Designing an antibody against a CRM domain-containing protein

A lysine projects from a helix of the target, a CRM domain-containing protein from Mycoplasmatota, into a cluster of antibody side chains. The starting antibody Fv covers that helix and the loop leading into it.

Target sequence: MNFTGKQKAKLRSLANERPIMFQVGQNGLTSIVIKNILDNLHKYEVGRITVLKTCPDSFEDIISKLTENGIYVIYKIGKVLLLYKENKELKNRIKLT

Starting design: VH: EVKLVESGGGLVKPGGSLKLSCAASGFTLSSNFMSWVRQTPEKRLEWVVSIYPGGLTTYLDSVKGRFTVSRDNARNILYLQMTSLRSEDTAMYFCAREAKLSSGSGYSMDVWGAGTSVTVSS VL: DVLMTQTPLSLPVSLGDQASISCRSSQTLVYSNGNTYLDWFLQKPGQSPKLLIYKVSNRFSGVPDRFSGSGSGTDFTLKISRVEAEDLGVYYCFQMGLDPYTFGGGTKLEIK

Predicted complex (target, then binder):
């Protein structure tokens, strides 16, 4: 799914209203971290994570693993990744159109 | 009354195949993380595979490519398709629910079935 | 993989005794968010494992308060303040913070 610049700006605005979901540290992007990210995205559809210097995984590896789990990485700003996953069952779904 | 009932175990020869079933009642299987965990004859417990609510899966490396977890959401049944079976796959196989627990970000296997036995022997 | 080492392998007790079971991990289980995903299970004879303690020290629903968990880093302890007959069986520690999830080898709690 491709996102327009307008869509990305909306997602960034919404994501910035919320605290960072998780800081990915020395243990890397493990299954329990992915579970916590998915739980958060199930509730809010959008959010941010920070990849700490102590993280052994590269940004490429992290993005690949998130994508394999059905999570869109909208963009990266420094150490922060903006994540999106649609939840069609939510009443107040994010409207990208 | 949350309940998990495994079936489909048996005796197979090395290289053979077997499909295990786990019937869930009292909750929606597709809304939960689910696992298969096995217990060897030596009583060691070993996690085998997890399936996520969205259908994503993670496997123990030694079973990757040989075992496939799947589910029938309409019937509320979890499956474990096992192929290329080896003697070290001999175990009691349990299905378990990985639930979010009340202390925030906690997850654990809060409900287990009684297990189904798999013996791989020539 | 994270190796989980339990001691002792067998723990004979009299009813009413305090029991203490150790679990040590080959790597720290403390995560950047402060959580430690270390659980304890009890498998009674002829039954499947049942959750007792999650995240080091939180008792699961219905677990008596004579069970307590403690520890941090790589060193964890399950204590039973007054052993009852229903407590007999094999205790397993378990971690799900690192992939793959791993169990300890078990500690059999049995009557002297």
């Amino acid at each position: 799914m491709n996102f327009t610049g307008k869509q990305k700006a909306k997602l960034r605005s919404l994501a910035n209203e919320r605290p960072i979901m998780f800081q990915v540290g020395q243990n890397g992007l493990t299954s329990i971290v992915i579970k916590n990210i998915l739980d958060n995205l199930h509730k809010y559809e959008v959010g941010r994570i920070t990849v700490l210097k102590t993280c052994p995984d590269s940004f490429e590896d992290i993005i690949s693993k998130l994508t394999e789990n059905g999570i869109y990485v909208i963009y990266k700003i420094g150490k922060v990744l903006l994540l999106y996953k649609e939840n069609k069952e939510l009443k107040n779904r994010i409207k990208l159109t | 009354e949350v309940k998990l009932v495994e079936s489909g175990g048996g005796l197979v020869k090395p290289g053979g195949s077997l499909k295990l079933s786990c019937a869930a009642s009292g909750f929606t299987l597709s809304s939960n993380f689910m696992s298969w965990v096995r217990q060897t004859p030596e009583k060691r417990l070993e996690w085998v595979v997890s399936i996520y609510p969205g259908g994503l899966t993670t496997y123990l490396d030694s079973v990757k490519g040989r075992f496939t977890v799947s589910r029938d959401n309409a019937r509320n049944i979890l499956y474990l398709q096992m192929t290329s079976l080896r003697s070290e796959d001999t175990a009691m196989y349990f299905c378990a629910r990985e639930a979010k627990l009340s202390s925030g970000s906690g997850y654990s296997m809060d409900v287990w079935g009684a297990g189904t036995s798999v013996t791989v022997s020539s | 993989d994270v190796l989980m080492t339990q001691t002792p392998l067998s723990l004979p007790v009299s009813l009413g005794d305090q029991a203490s079971i150790s679990c040590r991990s080959s790597q720290t289980l403390v995560y950047s968010n402060g959580n430690t995903y270390l659980d304890w299970f009890l498998q009674k004879p002829g039954q499947s494992p049942k959750l007792l303690i999650y995240k080091v020290s939180n008792r699961f629903s219905g677990v008596p308060d004579r069970f307590s968990g403690s520890g941090s880093g790589t060193d964890f302890t399950l204590k039973i303040s007054r052993v009852e007959a229903e407590d007999l069986g094999v205790y397993y520690c378990f971690q799900m913070g690192l992939d793959p999830y791993t169990f300890g080898g078990g500690t059999k709690l049995e009557i002297k």

All structures and binding outcomes here are computed estimates, and none has been measured. Numbering runs sequentially along each chain. Antibody residues are marked heavy-chain or light-chain, and all others, including that lysine, Lys35, belong to the target. Each round edits the running best and is compared with it.

Q: Heavy-chain Tyr107, in CDR-H3, rests against Ile32 and Lys35. Is Tyr107Trp predicted to compromise recognition?

A: Yes, predicted recognition suffers, and the starting design stays. The variant has no reliable pose, so the cause is uncertain, but the larger ring may fit poorly where tyrosine sits.

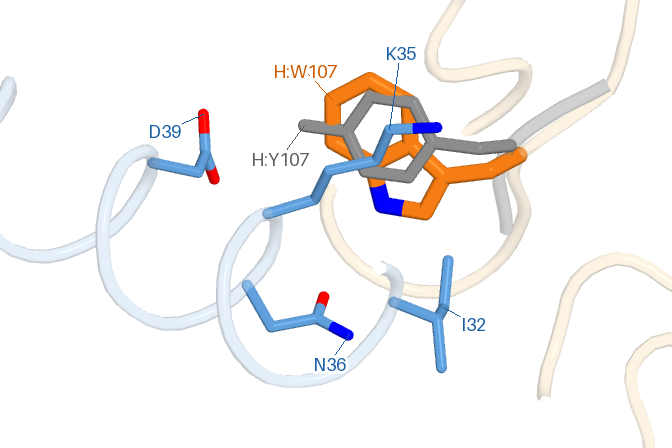
Heavy-chain Tyr107Trp is overlaid on the earlier pose near Ile32, Lys35, Asn36 and Asp39, with the old side chain gray, the new one orange and target residues blue. Here and below, any dashes link polar atoms that lie close in one sampled model; only those that persist from model to model count as bonds in the text.

Q: Light-chain Tyr37, in CDR-L1, leans on Ile32. Light-chain Asp99, in CDR-L3, touches Thr30 and Ser31 and hydrogen-bonds to Ser31's backbone and side chain. Briefly: Tyr37Asn/Asp99Arg and binding?

A: The pair greatly impairs predicted binding and is dropped. No dependable pose emerges. Losing a ring or reversing a charge could each hurt, and this round cannot separate them.

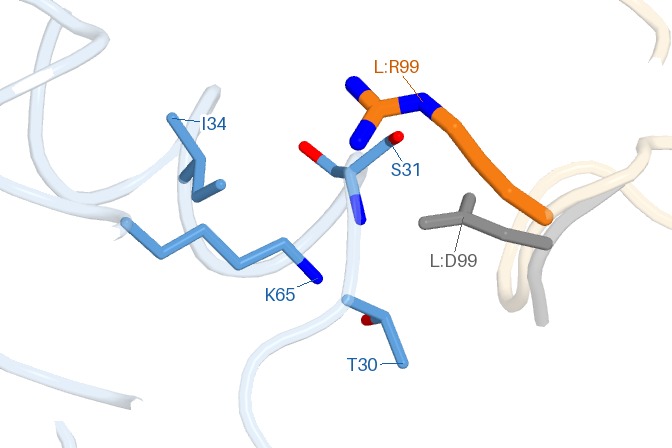
Light-chain Asp99Arg is overlaid on the earlier pose near Thr30, Ser31, Ile34 and Lys65.

Q: Is predicted binding better after light-chain Asp99Ile alone, which replaces that partner of Thr30 and Ser31, or not?

A: Not. It is much worse, with no convincing pose, so aspartate stays. Isoleucine's side chain cannot hydrogen-bond to Ser31, which probably matters.

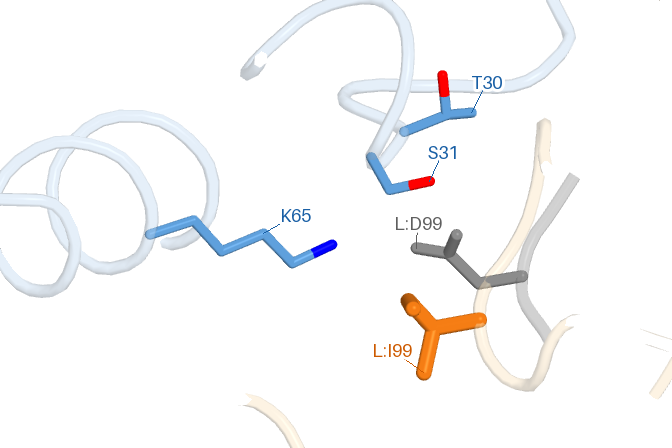
Light-chain Asp99Ile is shown with Thr30, Ser31 and Lys65.

Q: Light-chain Asp99Gln puts an amide at the same Ser31 contact. What is the call: keep, cut, or indifferent?

A: Cut; modelled binding worsens sharply, and the pose is again uncertain. Polarity alone seems insufficient. Ser31 lies at the start of a helix, where exposed backbone NH groups often suit a short, negatively charged side chain.

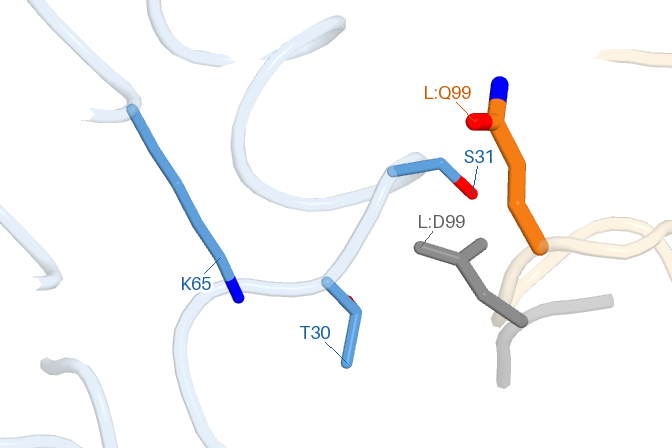
Light-chain Asp99Gln is shown with Thr30, Ser31 and Lys65.

Q: Light-chain Ser32, in CDR-L1, hydrogen-bonds to the backbone of Gln23. Is Ser32Gln expected to bind at least as well as the running best?

A: Yes, it roughly matches it in prediction, though serine is retained. Glutamine gives up the hydrogen bond and lies against Gly25, perhaps an even trade.

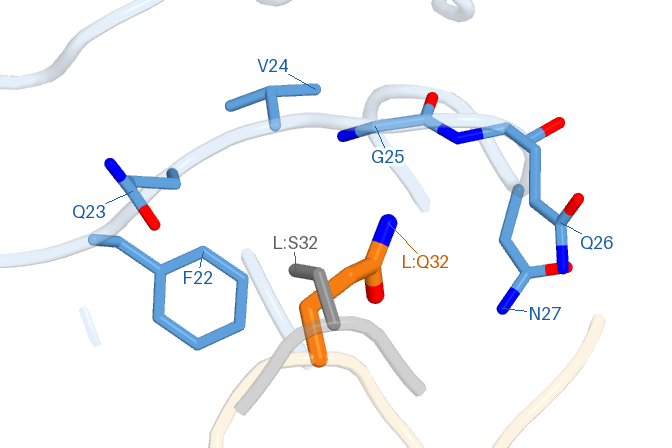
Light-chain Ser32Gln is shown beside the target stretch from Phe22 to Asn27.

Q: Light-chain Leu98, in CDR-L3, sits against Asn27. Does Leu98Asn bring about stronger predicted binding?

A: No; predicted binding is about the same, and leucine stays. Asparagine only grazes Asn27 and Thr30, suggesting that leucine's contact contributes little.

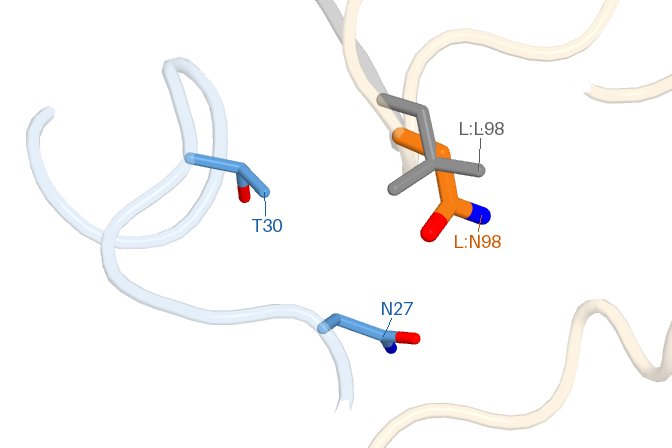
Light-chain Leu98Asn is shown with Asn27 and Thr30.

Q: Does light-chain Leu98Tyr, which puts a ring at that Asn27 contact, compromise recognition?

A: No, predicted recognition is essentially unaffected, and the edit is not adopted. Tyrosine both touches Asn27 and hydrogen-bonds to it. Water may compete for this polar loop residue, leaving little net reward for a new bond.

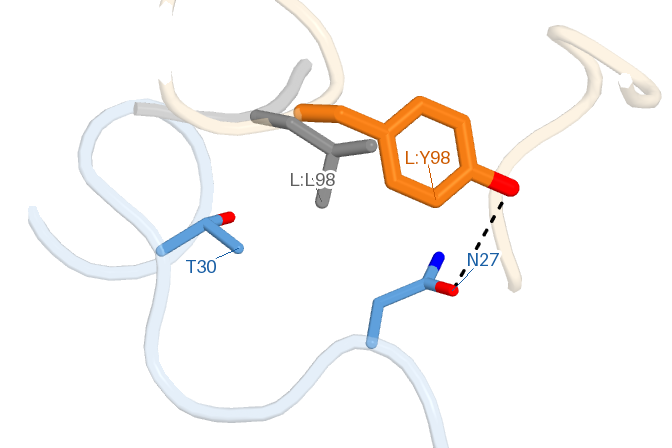
Light-chain Leu98Tyr is shown with Asn27 and Thr30.

Q: Heavy-chain Leu56, in CDR-H2, contacts Asn69. Briefly: what does Leu56Met do to binding?

A: It improves predicted binding and enters the running best. Methionine keeps the Asn69 contact and also reaches Glu68. Its longer, unbranched side chain probably settles more easily along this second helix.

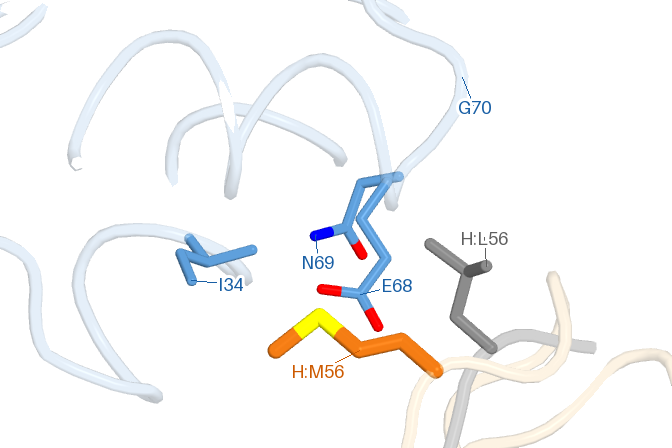
Heavy-chain Leu56Met is shown with Ile34, Glu68, Asn69 and Gly70.

Q: Heavy-chain Glu98, in CDR-H3, forms a salt bridge with Lys35. Is binding better after Glu98Thr, or not?

A: Not. The prediction is far worse and offers no trustworthy pose, so glutamate stays. Threonine is short and neutral, and likely leaves the lysine's charge unbalanced among aromatic rings.

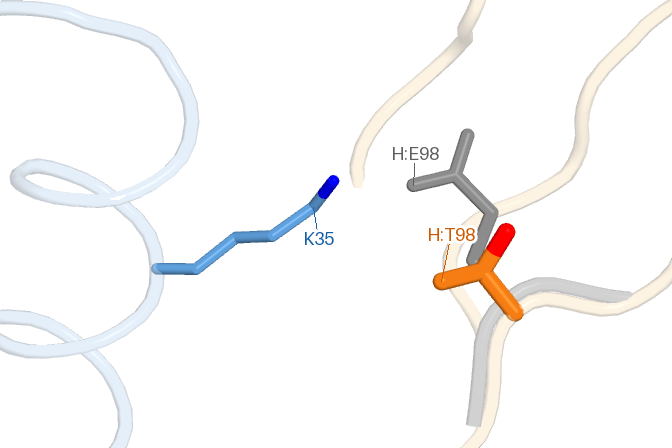
Heavy-chain Glu98Thr is overlaid on the earlier pose beside Lys35.

Q: Light-chain Tyr101, in CDR-L3, lies against Ser31 and hydrogen-bonds to Lys35. Keep, cut, or indifferent on Tyr101Asp?

A: Cut; computed binding falls steeply. Aspartate makes no lasting target contact, apparently being too short for its charge to help. Elsewhere, heavy-chain Tyr52 gains contact with Lys35, but heavy-chain Met56 loses Glu68 and light-chain Tyr37 loses a hydrogen bond to Asn36.

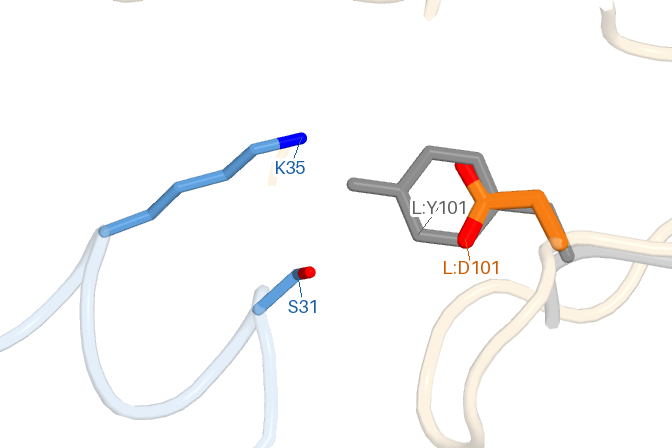
Light-chain Tyr101Asp is shown with Ser31 and Lys35.

Q: Heavy-chain Thr58, in CDR-H2, just brushes Ser31. Light-chain Tyr31, in CDR-L1, now touches Phe22, Asn27 and Val33 and hydrogen-bonds to Thr30 and the Gly28 backbone. Does Thr58Ile/Tyr31Asn at least match the running best?

A: Yes, it surpasses it in predicted binding, and both edits carry forward. Heavy-chain Ile58 still only brushes Ser31, while light-chain Asn31 merely skims Phe22 and Ile32. Heavy-chain Lys100 is no longer close to the like-charged Lys43. The contacts do not clearly explain the gain, and neither edit can be credited alone.

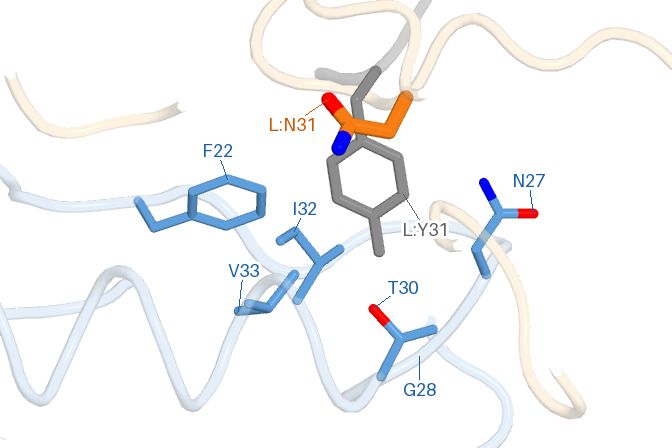
Light-chain Tyr31Asn is shown with Phe22, Asn27, Gly28, Thr30, Ile32 and Val33.

Q: In CDR-H3, heavy-chain Lys100 lies against Asp39, and heavy-chain Ser105 grazes Asn36. Does Lys100Glu/Ser105Tyr bring about stronger binding?

A: No, predicted binding weakens greatly, and the pair is discarded. Heavy-chain Glu100 gains a salt bridge with Lys43 but sits against negatively charged Asp39. Heavy-chain Tyr105 hardly reaches Asn36, and heavy-chain Met56 loses Glu68. Repulsion from Asp39 is a plausible cause, though neither edit is tested alone.

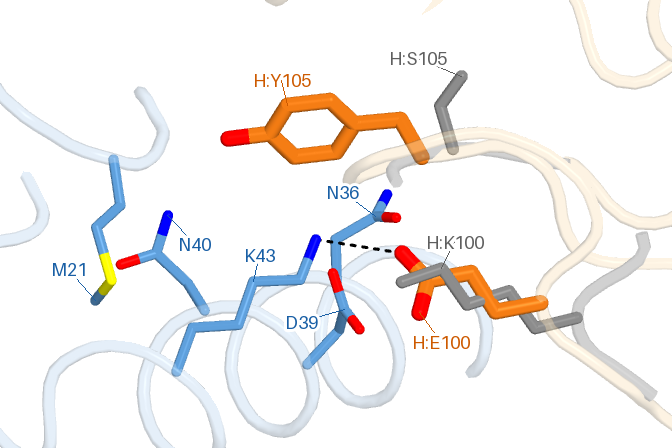
Heavy-chain Lys100Glu/Ser105Tyr is shown with Met21, Asn36, Asp39, Asn40 and Lys43.

Q: Heavy-chain Tyr52, in CDR-H2, now hydrogen-bonds to Ser31 and touches Ser31, Ile34 and Asn69. Does Tyr52Phe compromise recognition?

A: No, predicted recognition improves, and this becomes the running best. Phenylalanine nestles against Ser31, Ile34 and Lys35, while heavy-chain Lys100 comes near Lys43 again. A plain ring may suit Ile34 and the lysine's hydrocarbon stem well enough to outweigh the lost hydrogen bond.

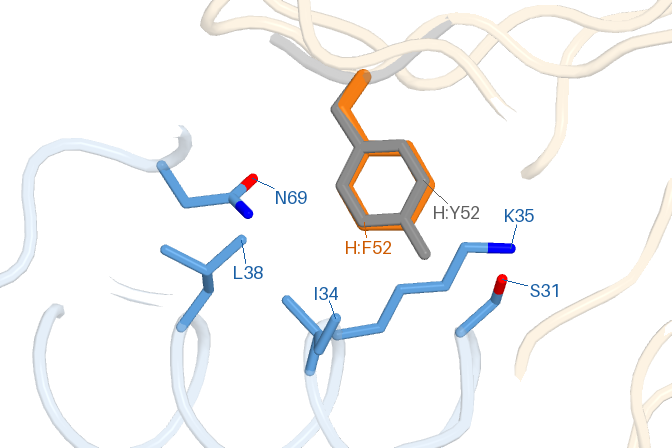
Heavy-chain Tyr52Phe is shown with Ser31, Ile34, Lys35, Leu38 and Asn69.

Q: Heavy-chain Tyr107 still rests against Ile32 and Lys35. Briefly: Tyr107Phe and binding?

A: It severely impairs predicted binding, so tyrosine stays. Yet phenylalanine keeps both contacts and adds Asn36 and Asp39, and heavy-chain Phe52 gains Leu38. The contacts do not explain the loss. Since tryptophan also fares worse, tyrosine's hydroxyl may matter beside these polar residues.

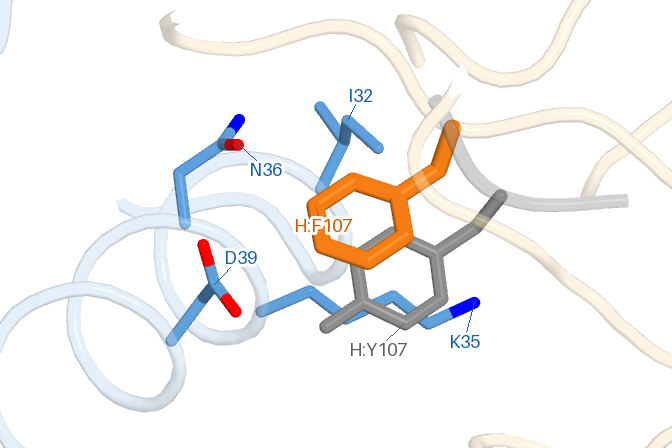
Heavy-chain Tyr107Phe is shown with Ile32, Lys35, Asn36 and Asp39.

Q: Heavy-chain Glu98Gln puts a neutral side chain of similar size at the salt bridge with Lys35. Is binding better, or not?

A: Not. It is predicted to be much worse, with no reliable pose, and glutamate remains. Taken with the threonine result, this points to the negative charge itself as the requirement.

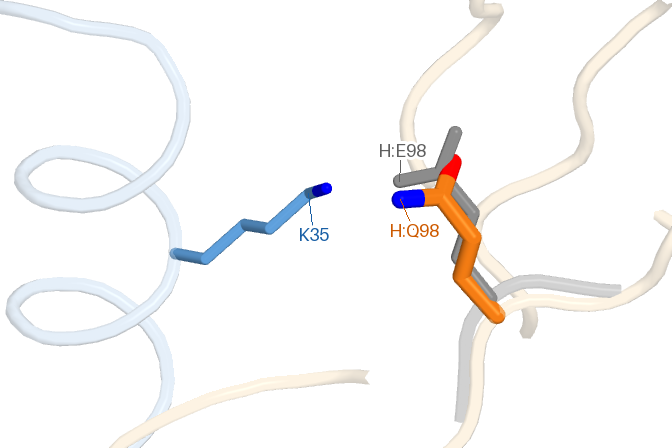
Heavy-chain Glu98Gln is overlaid on the earlier pose beside Lys35.

Q: Heavy-chain Phe33, in CDR-H1, contacts Lys35 and Leu38, while heavy-chain Ile58 brushes Ser31. What is the call on Phe33Tyr/Ile58Pro: keep, cut, or indifferent?

A: Indifferent; predicted binding is about flat, and the running best stands. Heavy-chain Tyr33 keeps Lys35 but loses Leu38, and heavy-chain Pro58 stays marginal. Heavy-chain Tyr107 now touches and hydrogen-bonds to Asp39, so small gains and losses may cancel.

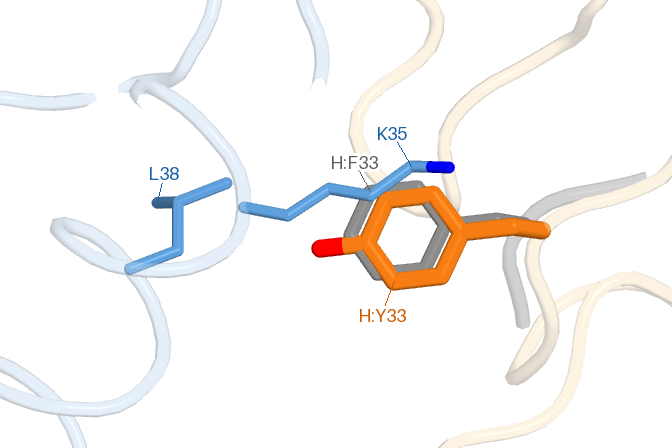
Heavy-chain Phe33Tyr is shown with Lys35 and Leu38.

Q: Light-chain Gly97, in CDR-L3, now makes only faint contact with Thr30 and Ile32. Is Gly97Leu at least as good as the running best?

A: Yes, predicted binding is about equal, though glycine is retained. Leucine only skims Asn27, Thr30 and Ile32. Light-chain Asn31 gains contact with Phe22, while light-chain Asp99 loses its packing against Thr30 and Ser31. The added bulk seems to rearrange contacts without net benefit.

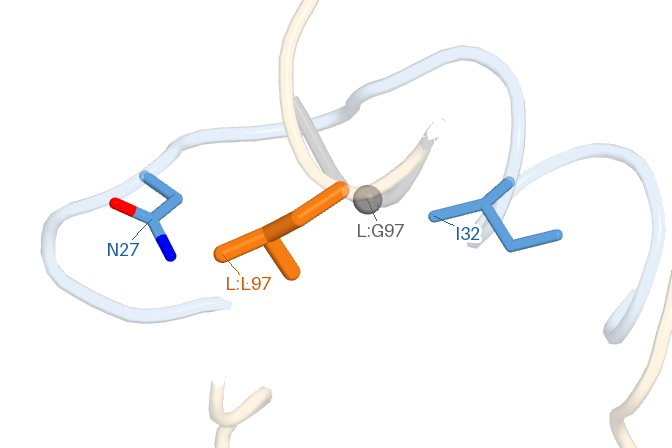
Light-chain Gly97Leu is shown with Asn27 and Ile32.

The overall best design carries heavy-chain Tyr52Phe/Leu56Met/Thr58Ile and light-chain Tyr31Asn. It is predicted to bind far better than the starting design, and its interface is modelled with confidence.

Final design: VH: EVKLVESGGGLVKPGGSLKLSCAASGFTLSSNFMSWVRQTPEKRLEWVVSIFPGGMTIYLDSVKGRFTVSRDNARNILYLQMTSLRSEDTAMYFCAREAKLSSGSGYSMDVWGAGTSVTVSS VL: DVLMTQTPLSLPVSLGDQASISCRSSQTLVNSNGNTYLDWFLQKPGQSPKLLIYKVSNRFSGVPDRFSGSGSGTDFTLKISRVEAEDLGVYYCFQMGLDPYTFGGGTKLEIK

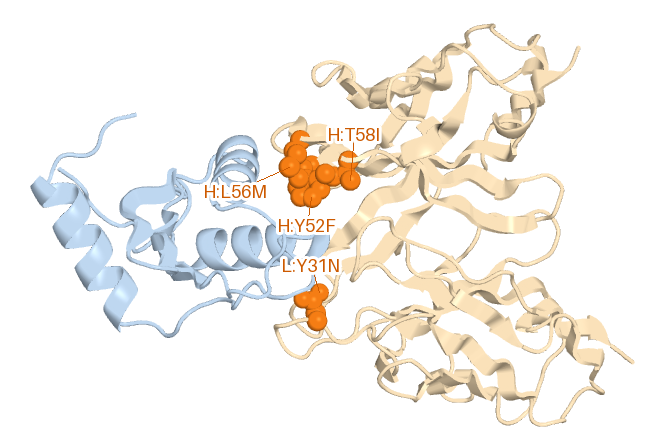
The whole final complex is shown with the target pale blue, the antibody pale orange and the side chains that differ from the start as orange spheres.

The predictions favor a binder organized around Lys35 and Ser31. Lys35 wants a negative charge from heavy-chain Glu98, a hydrogen bond from light-chain Tyr101, and surrounding rings at heavy-chain positions 33, 52 and 107. Tyrosine is preferred at 107 and phenylalanine at 52, while flexible heavy-chain Met56 covers Ile34, Glu68 and Asn69. Ser31 wants the short carboxylate of light-chain Asp99. Heavy-chain Lys100 pairs with Asp39, and light-chain Tyr37 meets Ile32 and Asn36, though each is edited only as part of a pair.

Light-chain positions 32, 97 and 98, facing the target loop, tolerate the substitutions tried without predicted gain. The predictions argue against neutralizing heavy-chain Glu98 or light-chain Asp99, replacing heavy-chain Tyr107 or light-chain Tyr101 and, less certainly, placing an acid beside Asp39. Extra contacts alone do not reliably improve predicted binding to this target.